The target is a thioesterase domain-containing protein from Pseudorhodoferax, possibly just one domain of it.

Target sequence: MSALATAVCDVPQGATSRSQAIALLDAALIQAALARNPAAQSVDVIDLHLGFVQPGGTGLQAEGQVTGGGRSVCFCEAELRDAAGQLVARAMATLRYRPSTSPGA

Starting minibinder sequence: NNRKRNREEEEEEEEAEDLKEAIKQLRKIFREAIRKLRRVLRESGGGESERKRERRLRLLAMKVRSYEHQIKVLERLLQEQ

A model of the two together, with the target as the first chain:
């Protein structure tokens, strides 16, 4: 059973930069990992791989999902699509869950 | 007191076992990605454009390399525990 999360970000009209695409994908990966483990305070991205498929139109939206893992790490993938549903880019990441601040502090 | 110590030891063992299971999952996913890449390579193209086939191959190769690297990272984390 995989957890799904969506990161939606408005991008400037007419232009989509590679850095904006990466930011959307990164946010979707992180949100998916945190949705799978709500007790985690945050996650660190240990490894990130990106693939650009084709230029996209407007309305970019990234969707991420956890593809596996455990309590300390997870593997996520994310896809970036435009409003027409065309796949623009993909990302894959390993994330490490960060526990909350030490008890007693 | 005694209970707190036992819990911490159990948590450390559970985390190590969790990493080992995650590595096992990744190895299975990695093998599946390799098999898919081989299938696409065997499909000498004709139908769809060469550009579409090249994109699919590039993304599959990326996945294979990513899974391989992820396995190595997790193995290092497990050994450093």

All structures and outcomes here are computed predictions, and none has been measured in an experiment.

## Trial 1

What does A22P/L77I, one substitution in each binder helix, do to the starting design?

Result: Predicted binding is about the same, so the starting design stays. P22 rests against target G69 and F75 as alanine did, and I77, like leucine, only grazes target I46 and R96. Proline can strain a helix, but its compact ring appears to fit here.

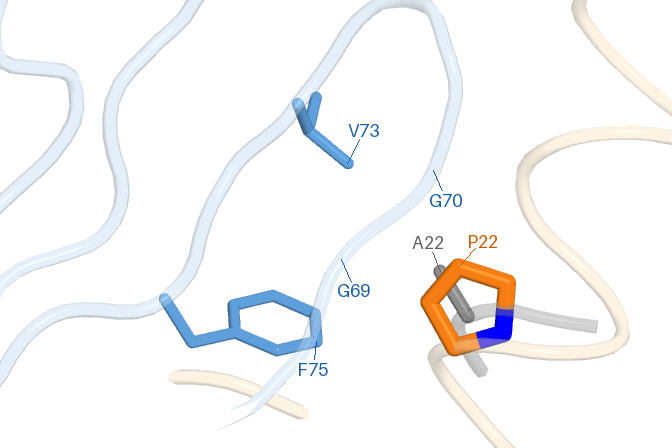
A22P near target G69, G70, V73 and F75, with the old side chain gray, the new one orange and target residues blue. Only one of the repeated predictions is pictured each time, with dashes for its possible hydrogen bonds; the text counts only contacts that most of the models share.

## Trial 2

How does the design respond to L77E, near the end of the binder's second helix?

Result: Predicted affinity holds level, and the substitution is not kept. Binder E77 forms a salt bridge with target R96, which leucine hardly reached, and binder L74 gains contact with target T94. A charge pair at the rim may only repay the cost of shedding its surrounding water.

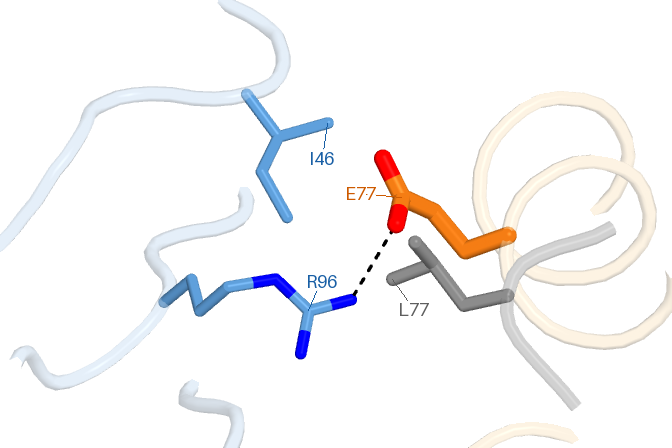
L77E beside target I46 and R96.

## Trial 3

What if L77E is combined with A22F in the binder's first helix?

Result: The calculation disfavors the pair, and it is dropped. The complex cannot be placed reliably, so the new contacts are unknown. Since L77E alone was neutral, A22F is the likely cause. Binder A22 sits against target G69 and F75, probably with too little room for a phenyl ring.

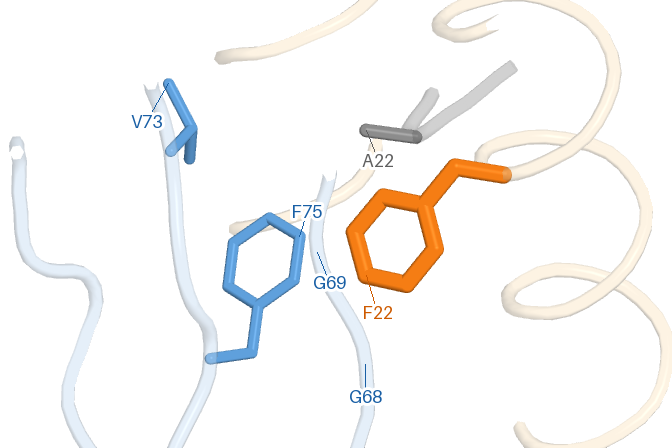
A22F near target G68, G69, V73 and F75.

## Trial 4

How does K63Y/L77A, both in the binder's second helix, fare?

Result: Predicted binding is weaker, and the starting design remains. No dependable binding geometry emerges. Binder K63 lay against target M92, near the like-charged R90, and a rigid tyrosine may fit there less well than a flexible chain. The tolerance seen at binder position 77 points toward K63Y, but neither substitution is tested alone.

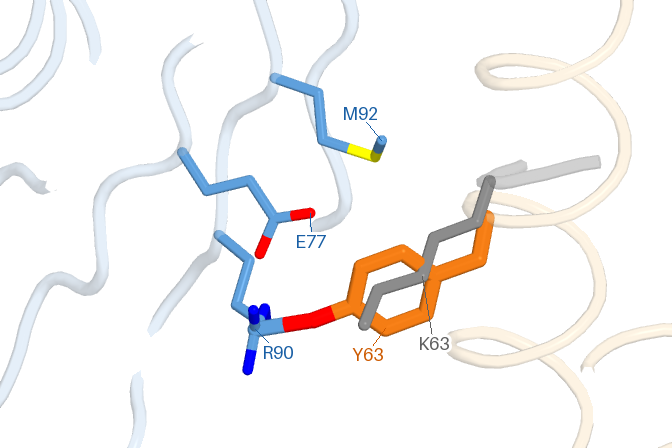
K63Y near target E77, R90 and M92.

## Trial 5

Does reversing a charge in the binder's second helix with R58E matter?

Result: The prediction is essentially unchanged, and R58E is not adopted. Arginine only brushed target F52 and V53, and glutamate makes no lasting contact, suggesting a peripheral position. Binder K63 picks up a salt bridge with target E77, without any overall benefit.

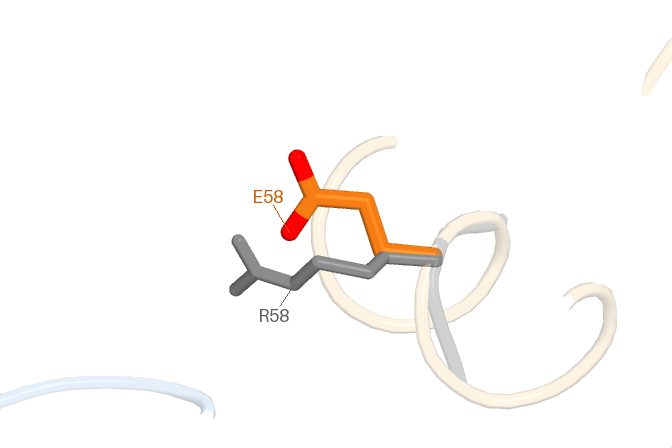
R58E, with the old binder laid onto the new pose and no target residue close enough to draw.

## Trial 6

What follows from A22Y/S66N in the binder?

Result: There is a predicted loss, so both are discarded. The arrangement of the complex becomes uncertain. Tyrosine may crowd target G69 and F75, as phenylalanine seemed to. Asparagine also replaces binder S66, which hydrogen-bonded to target H49 and touched M92, so either substitution could be responsible.

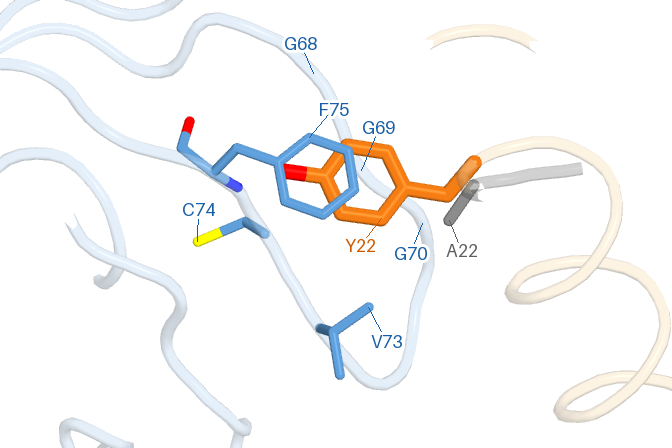
A22Y, laid onto the earlier design's pose, near target G68, G69, G70, V73, C74 and F75.

## Trial 7

How does the calculation judge D18N/L59K, one in each binder helix?

Result: Predicted affinity decreases, and the starting design is still the best design so far. The variant has no trustworthy placement on the target. Binder D18 hydrogen-bonded to the backbone of target loop residues R71 and S72, a role neutral asparagine may fill less well. L59K puts a charge where leucine met the nonpolar target V53. The two effects cannot be separated.

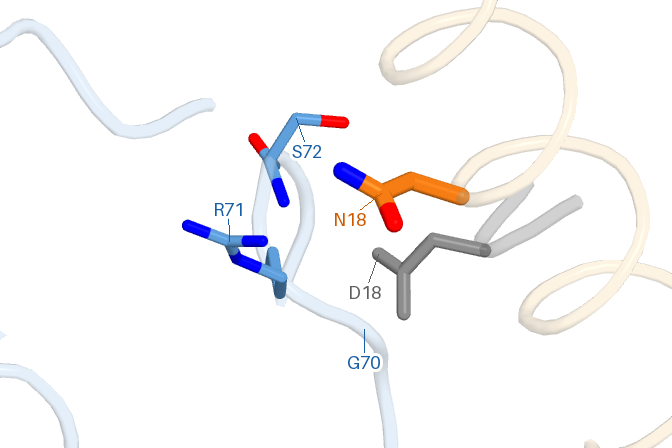
D18N beside target G70, R71 and S72.

## Trial 8

What is the effect of L19F/M62Q in the binder?

Result: Neither a gain nor a loss is predicted, and the pair is set aside. F19 covers target V73 as leucine did. Where binder M62 lay against target G51, the more polar glutamine only skims G51, F52 and R90. Both substitutions may be harmless, or their effects may cancel.

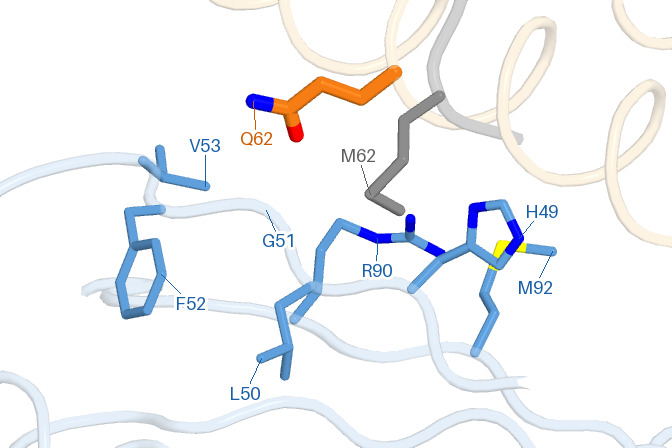
M62Q near target H49, L50, G51, F52, V53, R90 and M92.

## Trial 9

What happens with K63R/S66V, about a turn apart in the binder's second helix?

Result: Predicted binding is stronger, and this becomes the best design so far. R63 keeps lysine's contact with target M92 and its proximity to R90, while adding a salt bridge to target E77. V66 gives up serine's hydrogen bond to target H49 but still lies against H49 and M92. A nonpolar side chain plausibly suits that patch of strand, although the credit belongs to the pair.

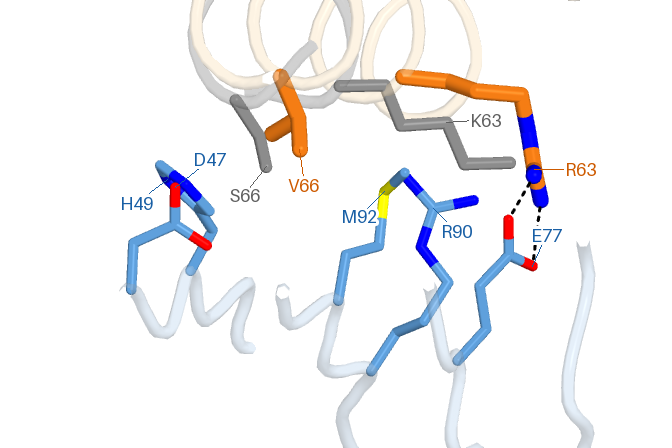
K63R/S66V near target D47, H49, E77, R90 and M92.

## Trial 10

Building on K63R/S66V, what does V73N in the binder's second helix do?

Result: The calculation favors it, and V73N is carried forward. Valine scarcely reached target I46 and D47, whereas asparagine hydrogen-bonds to D47. An amide can donate a hydrogen bond to a carboxylate and valine's side chain cannot, which likely explains the gain.

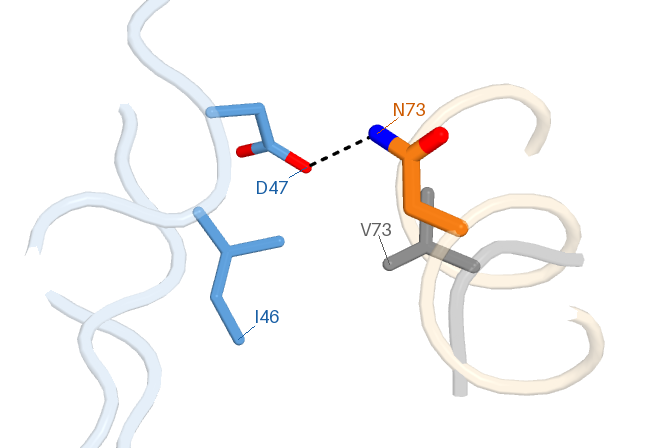
V73N beside target I46 and D47.

## Trial 11

What does removing a binder charge with R63M do?

Result: Predicted affinity stays about where it was, so R63 is retained. Methionine loses the salt bridge to target E77 but escapes the repulsion from R90, nestling against R90 and M92. Elsewhere, binder A22, I29 and Q70 gain contacts with target G69, T67 and D47 respectively, while binder E15 loses its salt bridge to target R96. These changes may balance, and a charge at position 63 appears dispensable.

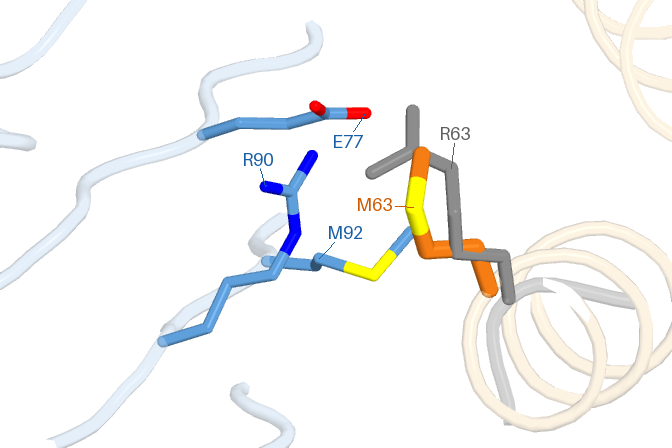
R63M near target E77, R90 and M92.

## Trial 12

How does M62K/V66L, in the middle of the binder's second helix, compare with the best design so far?

Result: The predicted loss is large, and neither substitution is kept. K62 makes no sustained contact, giving up methionine's hold on target G51, and its charge may be unwelcome near target R90. L66 still meets target H49 and M92, though its extra length could disturb the fit. Either could account for the drop.

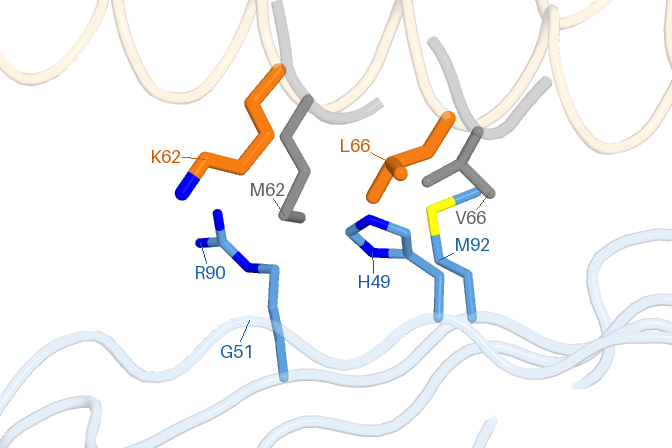
M62K/V66L near target H49, G51, R90 and M92.

## Trial 13

What comes of exchanging one ring for another with binder Y67H?

Result: Predicted affinity increases, and Y67H joins the best design so far. Tyrosine and histidine both lean on target M92, and the hydrogen bond that Y67 made to target E77 in the starting design was already absent. The smaller ring may be easier to accommodate, but the contacts do not explain the gain.

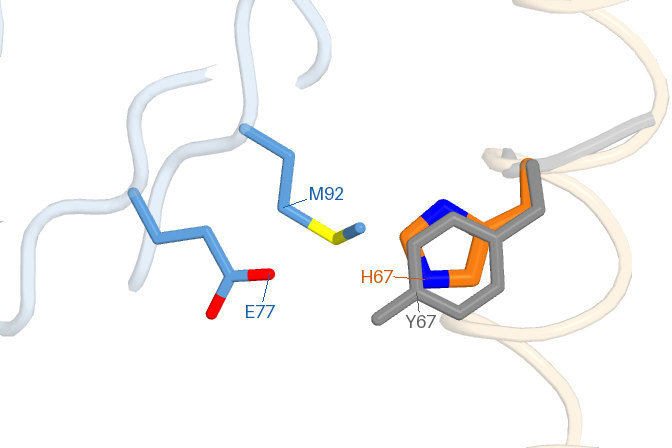
Y67H near target E77 and M92.

## Trial 14

What if R55H/N73H places histidines toward both ends of the binder's second helix?

Result: The pair is disfavored by the calculation and left behind. H73 preserves the hydrogen bond to target D47 and adds contact with I46. However, H55 loses arginine's contact with target V53, and the salt bridge from binder E15 to target R96 disappears. That bridge also vanished in trial 11 without a net cost, so the cause is unclear.

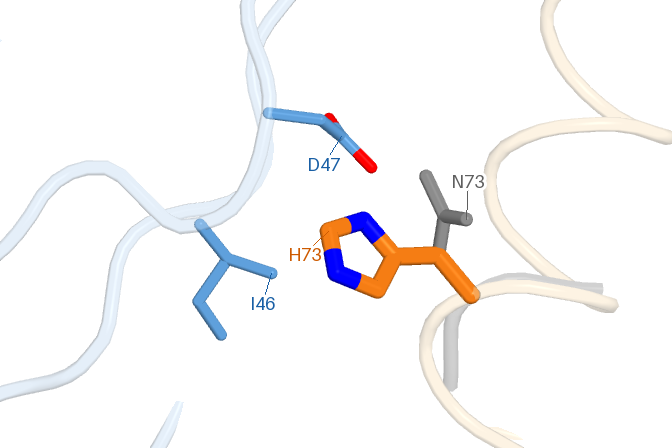
N73H beside target I46 and D47.

## Trial 15

How does I29F/L41E, both in the binder's first helix, turn out?

Result: A predicted gain makes this the best design so far. F29 settles against target T67, which isoleucine had hardly reached, while position 41 has no persistent target contact before or after. Binder M62 adds contacts with target H49 and L50, and binder L74 loses its contact with T94. The larger ring plausibly fills a gap, but an indirect contribution from L41E cannot be excluded.

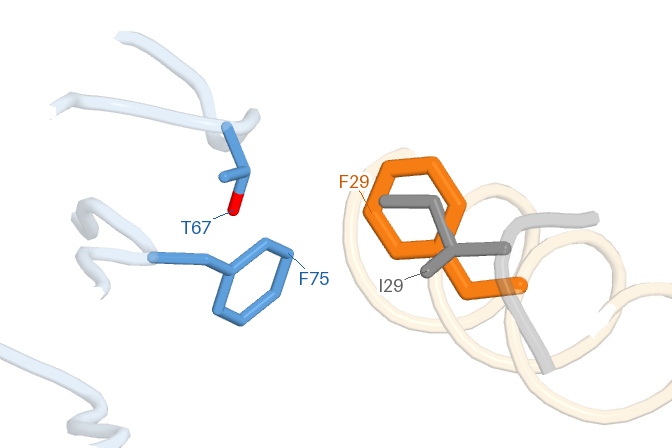
I29F near target T67 and F75.

## Trial 16

What does the calculation make of E15R/L26F in the binder's first helix?

Result: Predicted binding is much weaker, and both are rejected. Reversing the charge at position 15 removes the salt bridge to target R96 and may introduce repulsion. F26 touches target F75 as leucine did, but the surroundings shift: binder Q25 and F29 now meet F75, binder L74 leaves it, and binder M62 loses target H49. Repulsion, crowding or both could be at work.

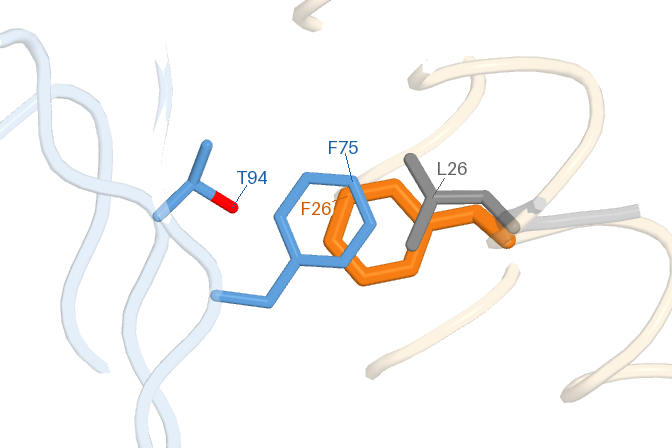
L26F near target F75 and T94.

## Trial 17

What is the outcome of A61K/M62F, neighbors in the binder's second helix?

Result: The calculation shows no clear preference, so the design from trial 15 stands. Position 61 stays clear of the target with either residue. F62 keeps methionine's contacts with target H49, L50 and G51 and extends to R90 and M92, while binder R55 loses target V53. Broader contact at one position need not improve the whole interface.

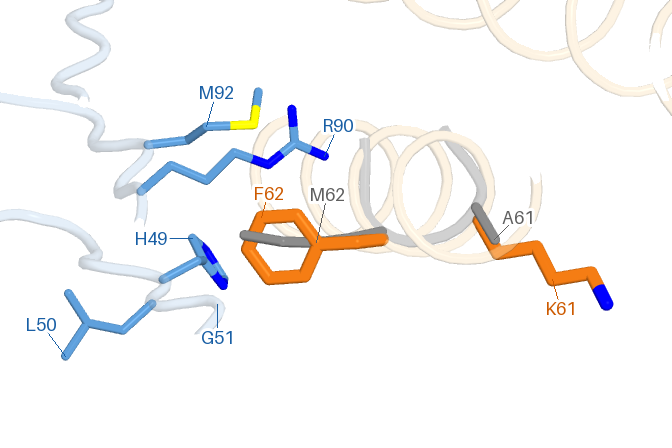
A61K/M62F, shown with target H49, L50, G51, R90 and M92.

## The final design

The overall best design carries I29F/L41E/K63R/S66V/Y67H/V73N. Its predicted binding is much stronger than that of the starting design, and its interface is modelled with confidence.

Final sequence: NNRKRNREEEEEEEEAEDLKEAIKQLRKFFREAIRKLRRVERESGGGESERKRERRLRLLAMRVRVHEHQIKNLERLLQEQ

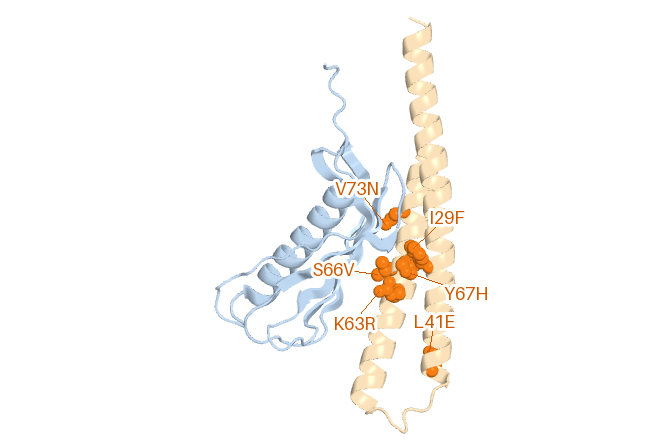
The whole final complex, with the target pale blue, the binder pale orange and side chains that differ from the start as orange spheres.

## What this target wants

The predictions favor two helices laid across the target's strands, with nonpolar side chains of the right size. Binder L19, A22, L26 and L74 cover target V73 and F75, and F29 reaches target T67. Position 22 appears to need a compact residue. In the second helix, binder M62 and V66 cover the patch formed by target H49, L50, G51 and M92, with phenylalanine also tolerated at 62. Position 63 accepts a long, flexible arginine or methionine, and histidine is favored over tyrosine at 67.

Around these patches, the favored design supplies polar partners. Binder N73 hydrogen-bonds to target D47, the clearest link between a single substitution and a predicted gain. Binder Q70 bonds to target T94, D18 to target S72 and Q25 to the backbone of target G69, while binder E15 pairs with target R96. Binder positions 58 and 77 seem to offer little.

The predictions argue against aromatic rings at binder position 22, and most strongly against M62K/V66L and E15R/L26F, each of which combines a new positive charge near a target arginine with a bulkier interface residue. K63Y/L77A, D18N/L59K and R55H/N73H are also disfavored. Because these were tried as pairs, the warnings apply more firmly to the combinations than to any single substitution.